Editing a minibinder against a DUF4878 domain-containing protein from Halonotius

Our target, the Halonotius DUF4878 domain-containing protein: MRRRQILTASAMAMAGLAGCTGGDSTNEADTEGSPVVTTVEEFYTTLYENNDIEGANAMYHPDTESREMRPSDFEPFGGIESIKATIVSTEVVSQTDSTAEVHVEVTYNTPLGSATNEDWLTMRTNDGEWFVDYYLSDEARSDMSQAEIEEVMNQS

Our starting minibinder: QEEEEERKKLEKRLKLLLRFYRRMMNSNGHSPHAFNLLRFIIRHLLKKAGFDDPSIRRILRQAIRSAR

The two are predicted to dock like this:
Amino acid sequence: MRRRQILTASAMAMAGLAGCTGGDSTNEADTEGSPVVTTVEEFYTTLYENNDIEGANAMYHPDTESREMRPSDFEPFGGIESIKATIVSTEVVSQTDSTAEVHVEVTYNTPLGSATNEDWLTMRTNDGEWFVDYYLSDEARSDMSQAEIEEVMNQS
Amino acid sequence: QEEEEERKKLEKRLKLLLRFYRRMMNSNGHSPHAFNLLRFIIRHLLKKAGFDDPSIRRILRQAIRSAR
């Protein structure tokens, strides 16, 4: 017991388990440890894999000023079912207890072509659950004045 | 010949997409997500057609102004 446990503890603490212990704690936490990232990924899956516009709209924060998506919004592409979105990477740019800014590198495959874009999502909690508040790409922001951005994001 | 046919298809598609883009800006009900997706695809197609970034920005800004 003493010799085997001491050697086991030393070997584990020194290389494999020290990294594994940190990794295990991180892995256990990371399995749940990015609820905001999980929500973002669920938003894309709901919309583009399940083709569930209503389900994705339900993921908007209750107090969002974003307008709900409609089936007609996707008509230029042949409908939501014709669009595939593959997340390449997700980056949490900033996060507080109740808000986050998440940048998502997404490859869109559509009948009109395939390309990769960076989508910006502002996230907000309600009763401890993450919701999508706003969505605006970096390119759209750079092409618009602040007043125009507010108009697109806050127009009722 | 085949390049010319492809170019004509692309131009026709861009014309329709810019009309939808303008209509989306005129609508009180547009969604930022759907707006960004449409804008992204239009930019992609304009780049494929050979427009540079300044020209693309001008084309998209022009469509937004006409949205009034």
């Amino acid at each position: 017991m003493r010799r085997r446990q001491i050697l086991t503890a030393s070997a584990m603490a020194m290389a494999g388990l020290a990294g594994c212990t940190g990794g295990d704690s991180t892995n256990e936490a990371d399995t749940e440890g990015s609820p905001v990232v999980t929500t973002v990924e669920e938003f894309y899956t709901t919309l583009y894999e399940n083709n569930d516009i209503e389900g994705a709209n339900a993921m908007y924060h209750p107090d969002t000023e974003s307008r709900e998506m409609r089936p007609s919004d996707f008509e230029p592409f042949g409908g939501i079912e014709s669009i595939k979105a593959t997340i390449v990477s997700t980056e949490v740019v900033s996060q507080t207890d109740s808000t986050a800014e998440v940048h998502v590198e997404v490859t869109y495959n559509t009948p009109l072509g395939s390309a990769t874009n960076e989508d910006w999502l502002t996230m907000r909690t309600n009763d401890g659950e993450w919701f999508v508040d706003y969505y605006l790409s970096d390119e759209a922001r750079s092409d618009m004045s602040q007043a125009e951005i507010e108009e697109v994001m806050n127009q009722s | 010949q085949e390049e010319e046919e492809e170019r004509k298809k692309l131009e026709k598609r861009l014309k329709l997409l810019l009309r939808f883009y303008r209509r989306m800006m005129n609508s009180n009900g547009h969604s930022p997500h759907a707006f960004n997706l449409l804008r992204f695809i239009i930019r992609h197609l304009l780049k494929k057609a050979g427009f540079d970034d300044p020209s693309i920005r001008r084309i998209l800004r022009q469509a937004i102004r006409s949205a009034r």

The structures and effects we discuss all come from computer prediction, and real binding may differ.

Step 1. The I41F variant is predicted to bind the target better. Binder I41, on the second helix, rests against target F77 and L112. Phenylalanine keeps those contacts and also reaches Y108, T110 and A115, so the larger ring probably fills a mostly hydrophobic pocket more completely. This becomes our template, the best design so far, on which the next edit is made.

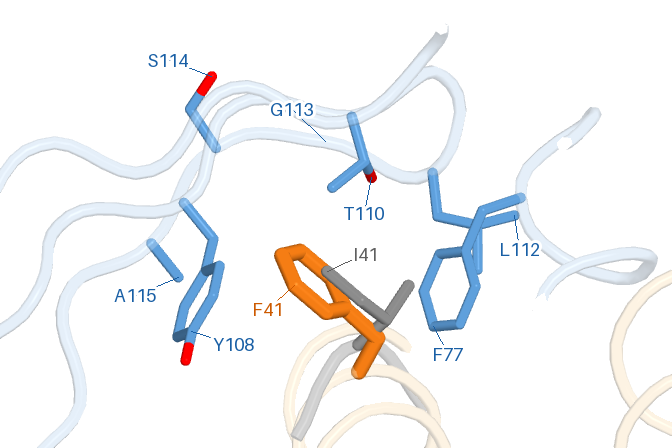
I41F beside target F77, Y108, T110, L112 and A115, with the old side chain gray, the new one orange and target residues blue. These views use one predicted model apiece and draw its polar contacts as dashes; only those that persist from model to model count as bonds in the text.

Step 2. With P32E, the predicted affinity of the binder for the target rises. The proline, at the start of the second helix, leans on target S66 and M153. Glutamate trades those contacts for a hydrogen bond to the backbone of target R67, and binder A34 settles against target F74. A polar anchor seems to suit this loop, even though the binder loses contacts with target V152. E32 joins the template.

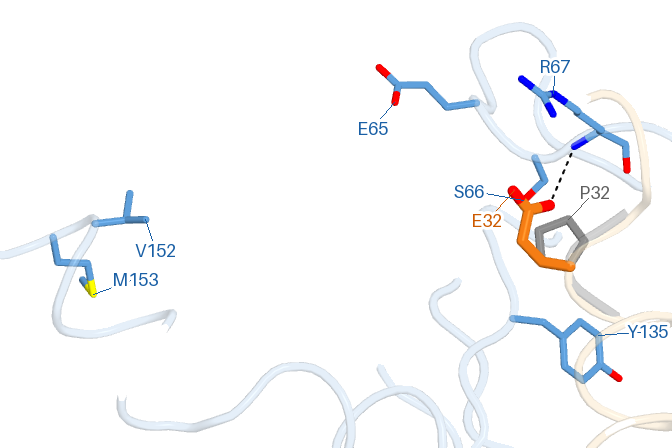
P32E with target S66, R67, V152 and M153.

Step 3. With S31L, this binder grips the target about the same in the model. The serine, in the loop before the second helix, touches target M69. Now the pose shifts: leucine meets target E65, S66 and Y134, and its backbone bonds to that of Y135. But binder E32 loses its bond to target R67 and approaches the like-charged D73. Gains and losses may cancel, and we keep the template.

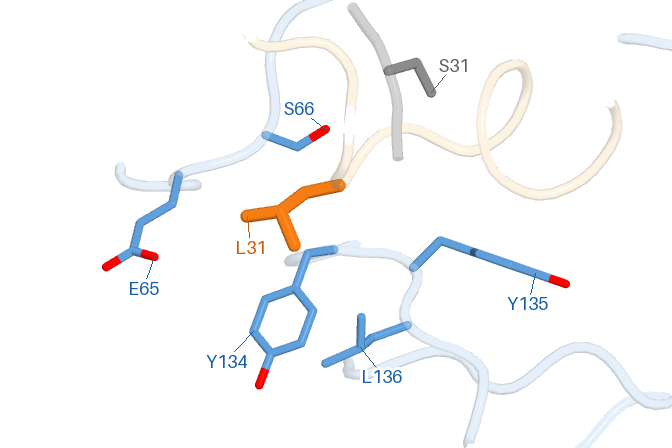
S31L near target E65, S66, Y134 and Y135, with the old binder laid onto the new pose.

Step 4. The F40A variant is expected to bind the target worse. From the second helix, F40 lies across A115, T116 and N117 on a target strand. Alanine reaches only N117, and binder A34 and L38 lose their contacts with target F74 and F77. A methyl group is presumably too small to cover this surface, so F40 stays.

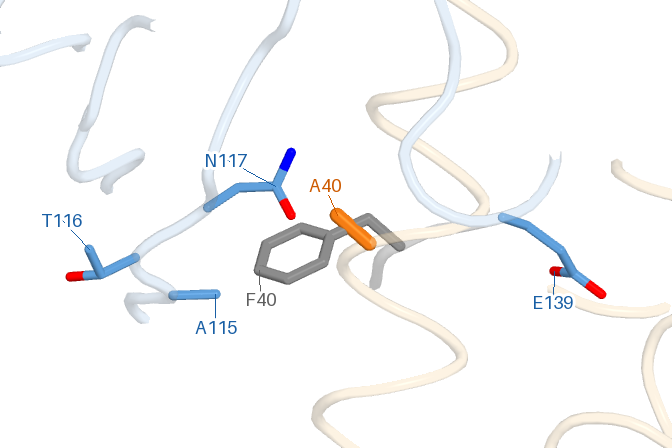
F40A beside target A115, T116 and N117.

Step 5. With L17Y, the computed affinity falls. In the template, this leucine on the first helix touches target P76 and L112. Tyrosine holds only L112, while binder R13 loses L112 and binder F41 loses target F77. The ring may be too bulky here, disturbing the packing around it. We keep leucine.

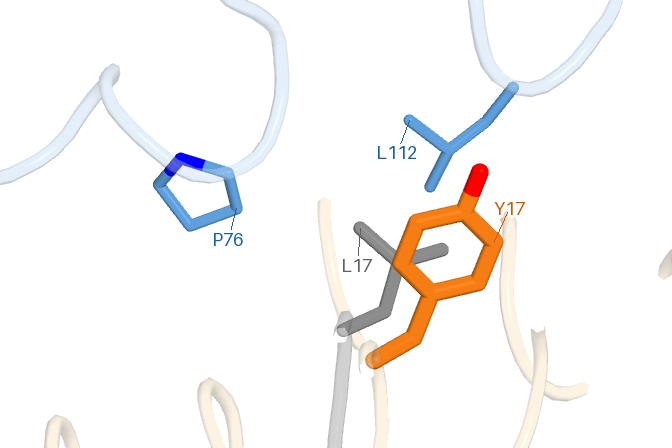
L17Y beside target P76 and L112.

Step 6. With R43K, the modelled grip on the target is about the same. R43, on the second helix, lies against target E139 and forms a salt bridge with it. Lysine gives up the packing but pairs with both E139 and D143. Either positive side chain appears to serve this acidic patch, and the template is unchanged.

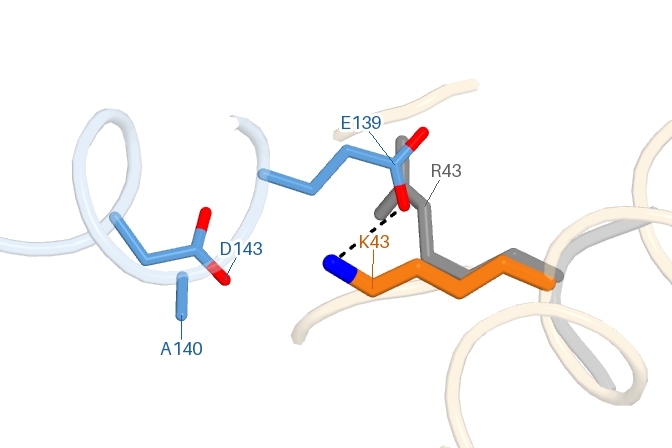
R43K near target E139 and D143.

Step 7. The S31H variant binds the target about as well, by prediction. Again the pose shifts and the serine's contact with target M69 goes. Histidine uses its backbone to bond with target S66 and Y135, while binder E32 loses its bond to target R67. As with leucine, we seem to exchange one arrangement for a comparable one. S31 remains.

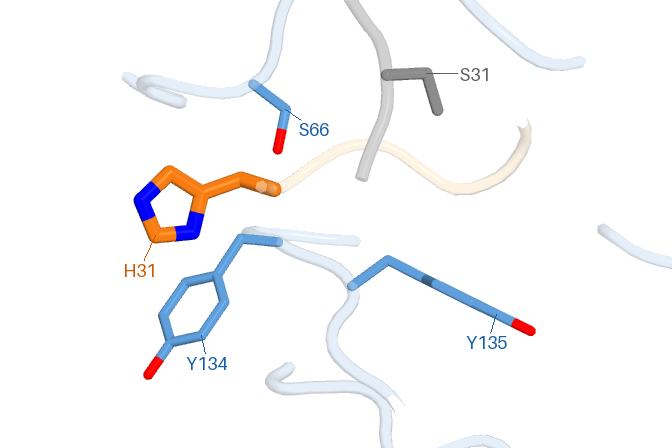
S31H near target S66, Y134 and Y135, with the old binder laid onto the new pose.

Step 8. With F41H, the predicted affinity falls sharply. Histidine still touches target F77, T110 and L112, and even hydrogen bonds to T110, but it loses Y108, G113 and A115. So a ring alone is not enough. Burying a smaller, polar ring probably costs more than the new bond returns, and we keep phenylalanine.

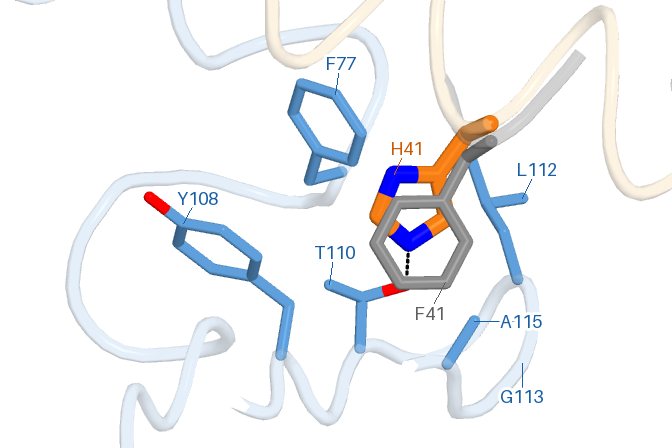
F41H among target F77, Y108, T110, L112, G113 and A115.

Step 9. With H33G, this binder is expected to grip the target far worse. H33, early in the second helix, hydrogen bonds to target Y48 and nestles against Y48 and Y135. Glycine, having no side chain, only grazes Y135. We have likely removed an anchor, and glycine may loosen the helix too. New salt bridges elsewhere do not compensate, so H33 stays.

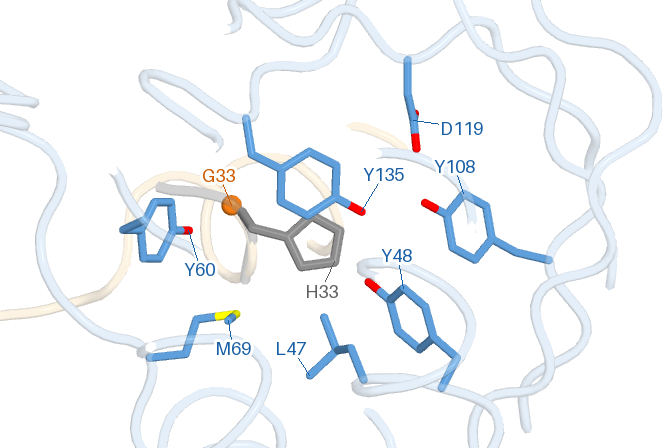
H33G near target L47, Y48, M69 and Y135.

Step 10. The L17W variant is predicted to bind the target far worse. Like tyrosine, tryptophan keeps target L112, gives up P76 and leaves binder R13 without its L112 contact. Binder F40 also slips off target T116. A still larger ring with a larger penalty fits the idea of crowding. The template stands.

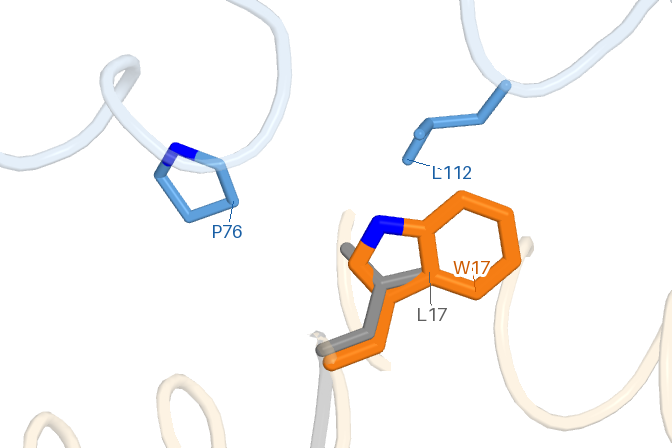
L17W beside target P76 and L112.

Step 11. With F20Y, S27D and D52S together, the computed affinity rises. On the first helix, F20 touches target P76, and tyrosine adds E75, where its more polar ring may be comfortable. In the loops, binder S27 only brushes target R70, and D27 has no lasting contact at this stage; neither does position 52, before or after. Binder S31 gains a backbone hydrogen bond to target D73. We cannot credit any single edit, and all three enter the template.

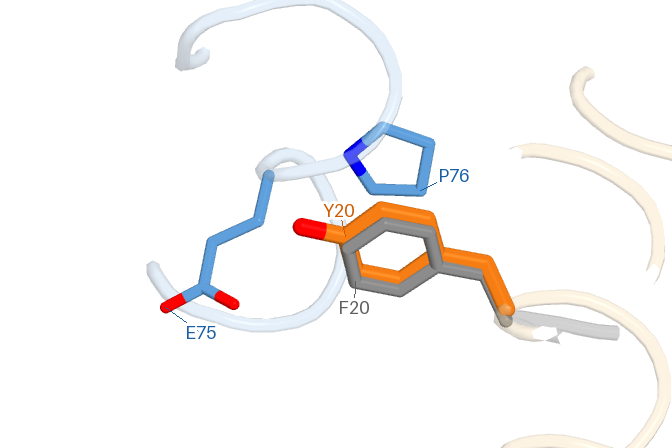
F20Y beside target E75 and P76.

Step 12. With Y20M, H30F and R61K together, the modelled grip is worse. Methionine keeps target P76 but loses E75. In the loop, binder H30 barely meets target R67, R70 and D73, whereas F30 bonds to R67 through its backbone. Position 61, on the third helix, has no consistent contact either way. Losing the ring at 20 could matter, but we cannot separate the edits, and none is kept.

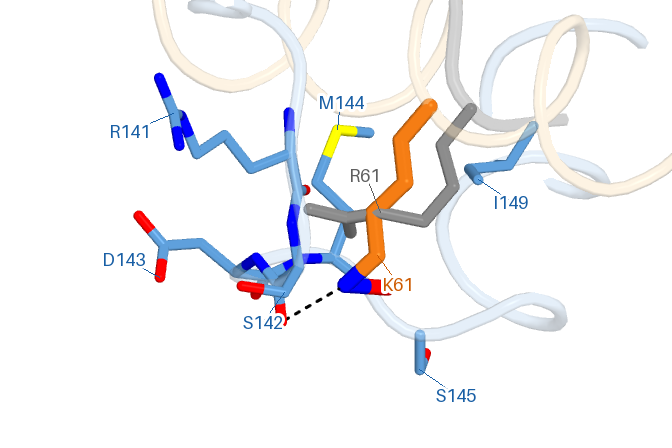
R61K near target R141, D143 and M144, with the old binder laid onto the new pose.

Step 13. The F40Q variant is expected to bind the target worse. Glutamine hydrogen bonds to target N117 and stays against it, but lets go of A115 and T116. As alanine also suggests, this strand seems to reward nonpolar coverage, which a polar bond does not replace. We keep F40.

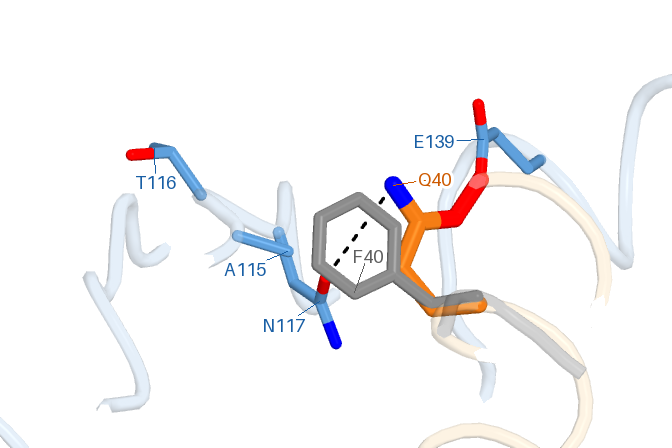
F40Q beside target A115, T116 and N117.

Step 14. With F40L, the predicted affinity stays about where it was. Leucine loses target T116, and binder H44 comes off target A115. But leucine itself holds both A115 and N117, which neither alanine nor glutamine does. A sizeable hydrophobic side chain appears sufficient, aromatic or not. With no clear gain, the template keeps phenylalanine.

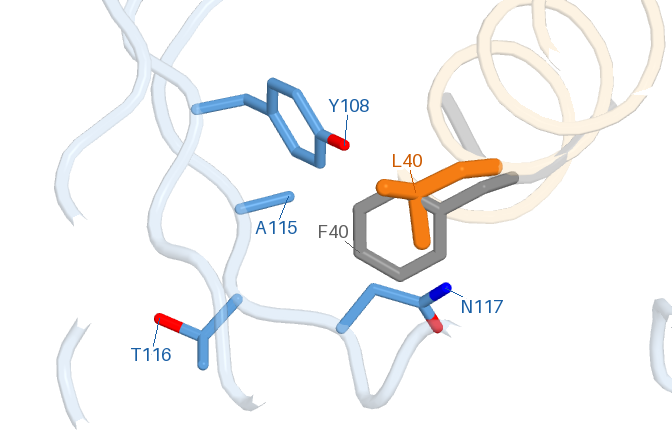
F40L beside target Y108, A115, T116 and N117.

Step 15. With F41D, this binder grips the target far worse in the model. Phenylalanine fills the pocket formed by target F77, Y108, T110, L112, G113 and A115. With aspartate, the complex cannot be placed reliably, so we have no new contacts to read. A short, charged group is presumably very costly to bury here. F41 stays.

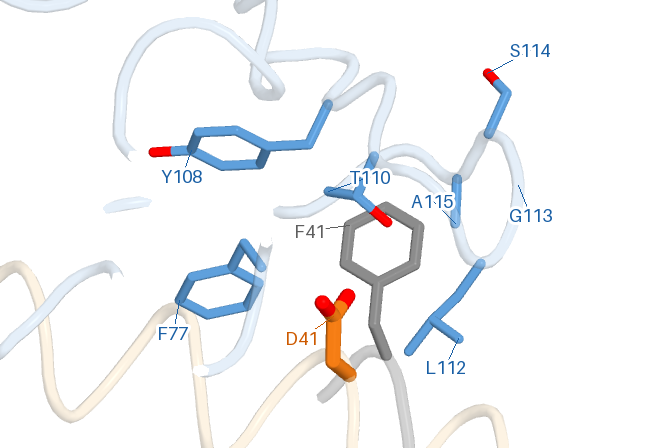
F41D with target F77, Y108, T110, L112 and A115.

Step 16. The L17W variant, now made on the updated template, is predicted to bind the target worse. This time leucine and tryptophan both touch only target L112. Yet binder R13 again loses L112 and binder F40 loses target T116, and new bonds to target R67 do not make up the difference. The bulk seems to act through neighbouring residues, and we retain leucine.

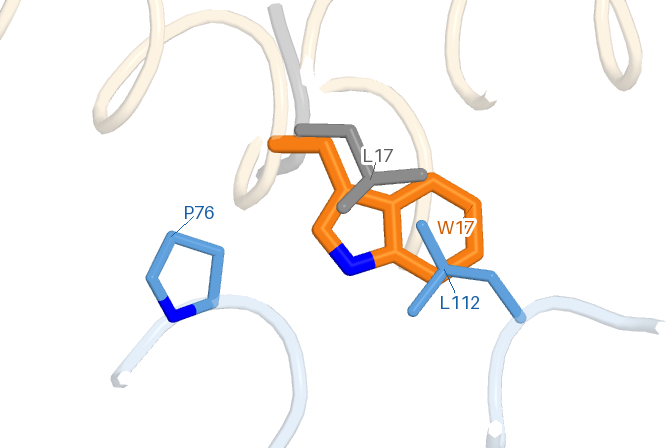
L17W on the updated template, near target P76 and L112.

Step 17. With H30A, the computed affinity rises. The loop histidine only skims target R67, R70 and D73. Alanine makes a backbone hydrogen bond to R67, although binder N36 loses target S137. A small side chain may let the loop settle, but that bond also appears in the weaker variants of steps 12 and 16, so the contacts do not fully explain the gain. A30 joins the template.

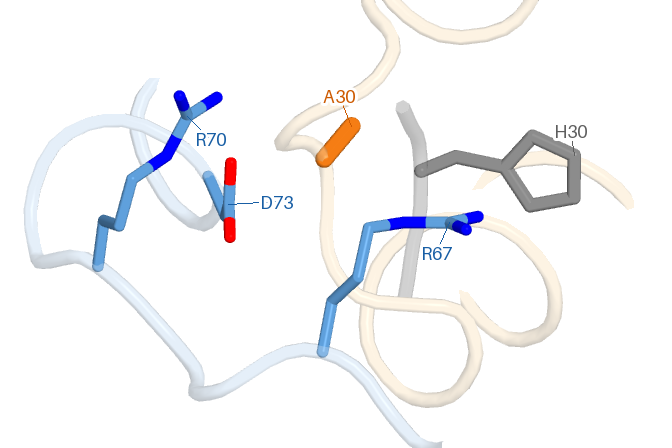
H30A near target R67, R70 and D73.

That template is our best design overall. It carries F20Y, S27D, H30A, P32E, I41F and D52S, has a confidently modelled interface, and is predicted to bind far better than the start.

Its sequence: QEEEEERKKLEKRLKLLLRYYRRMMNDNGASEHAFNLLRFFIRHLLKKAGFSDPSIRRILRQAIRSAR

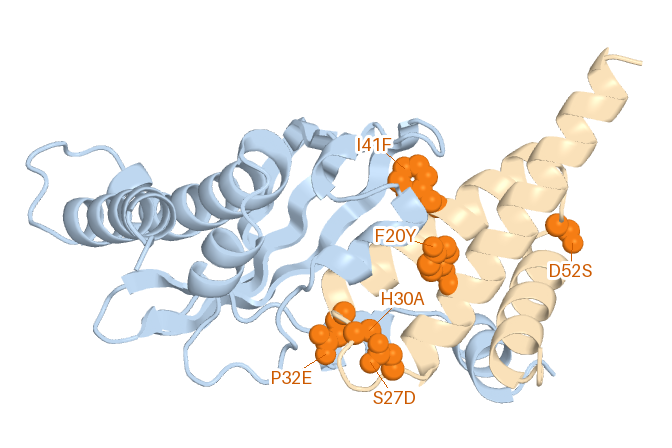
The whole final complex, with the target pale blue, the binder pale orange and the side chains that differ from the start as orange spheres.

So what does this target want? The predictions favor a binder built around the second helix. Position 41 does best with a large, nonpolar ring in the pocket of target F77, Y108, T110, L112 and A115. Position 40 needs hydrophobic bulk, phenylalanine or leucine, over the target strand from A115 to N117. Histidine at 33 appears to anchor the binder to target Y48.

Around that core, the predictions favor glutamate at binder position 32 and alanine at 30, both bonding to target R67, and a compact leucine at 17 against target L112. Tyrosine at 20 lies on target E75 and P76, and aspartate at 27 ends up paired with target R70, though neither edit is tested alone. Binder positions 31 and 43 tolerate the replacements tried.

Finally, the predictions argue against polar or charged side chains at binder position 41, small or polar ones at 40, glycine at 33 and bulky rings at 17. At 40 and 41 especially, a new hydrogen bond is a poor trade for hydrophobic packing.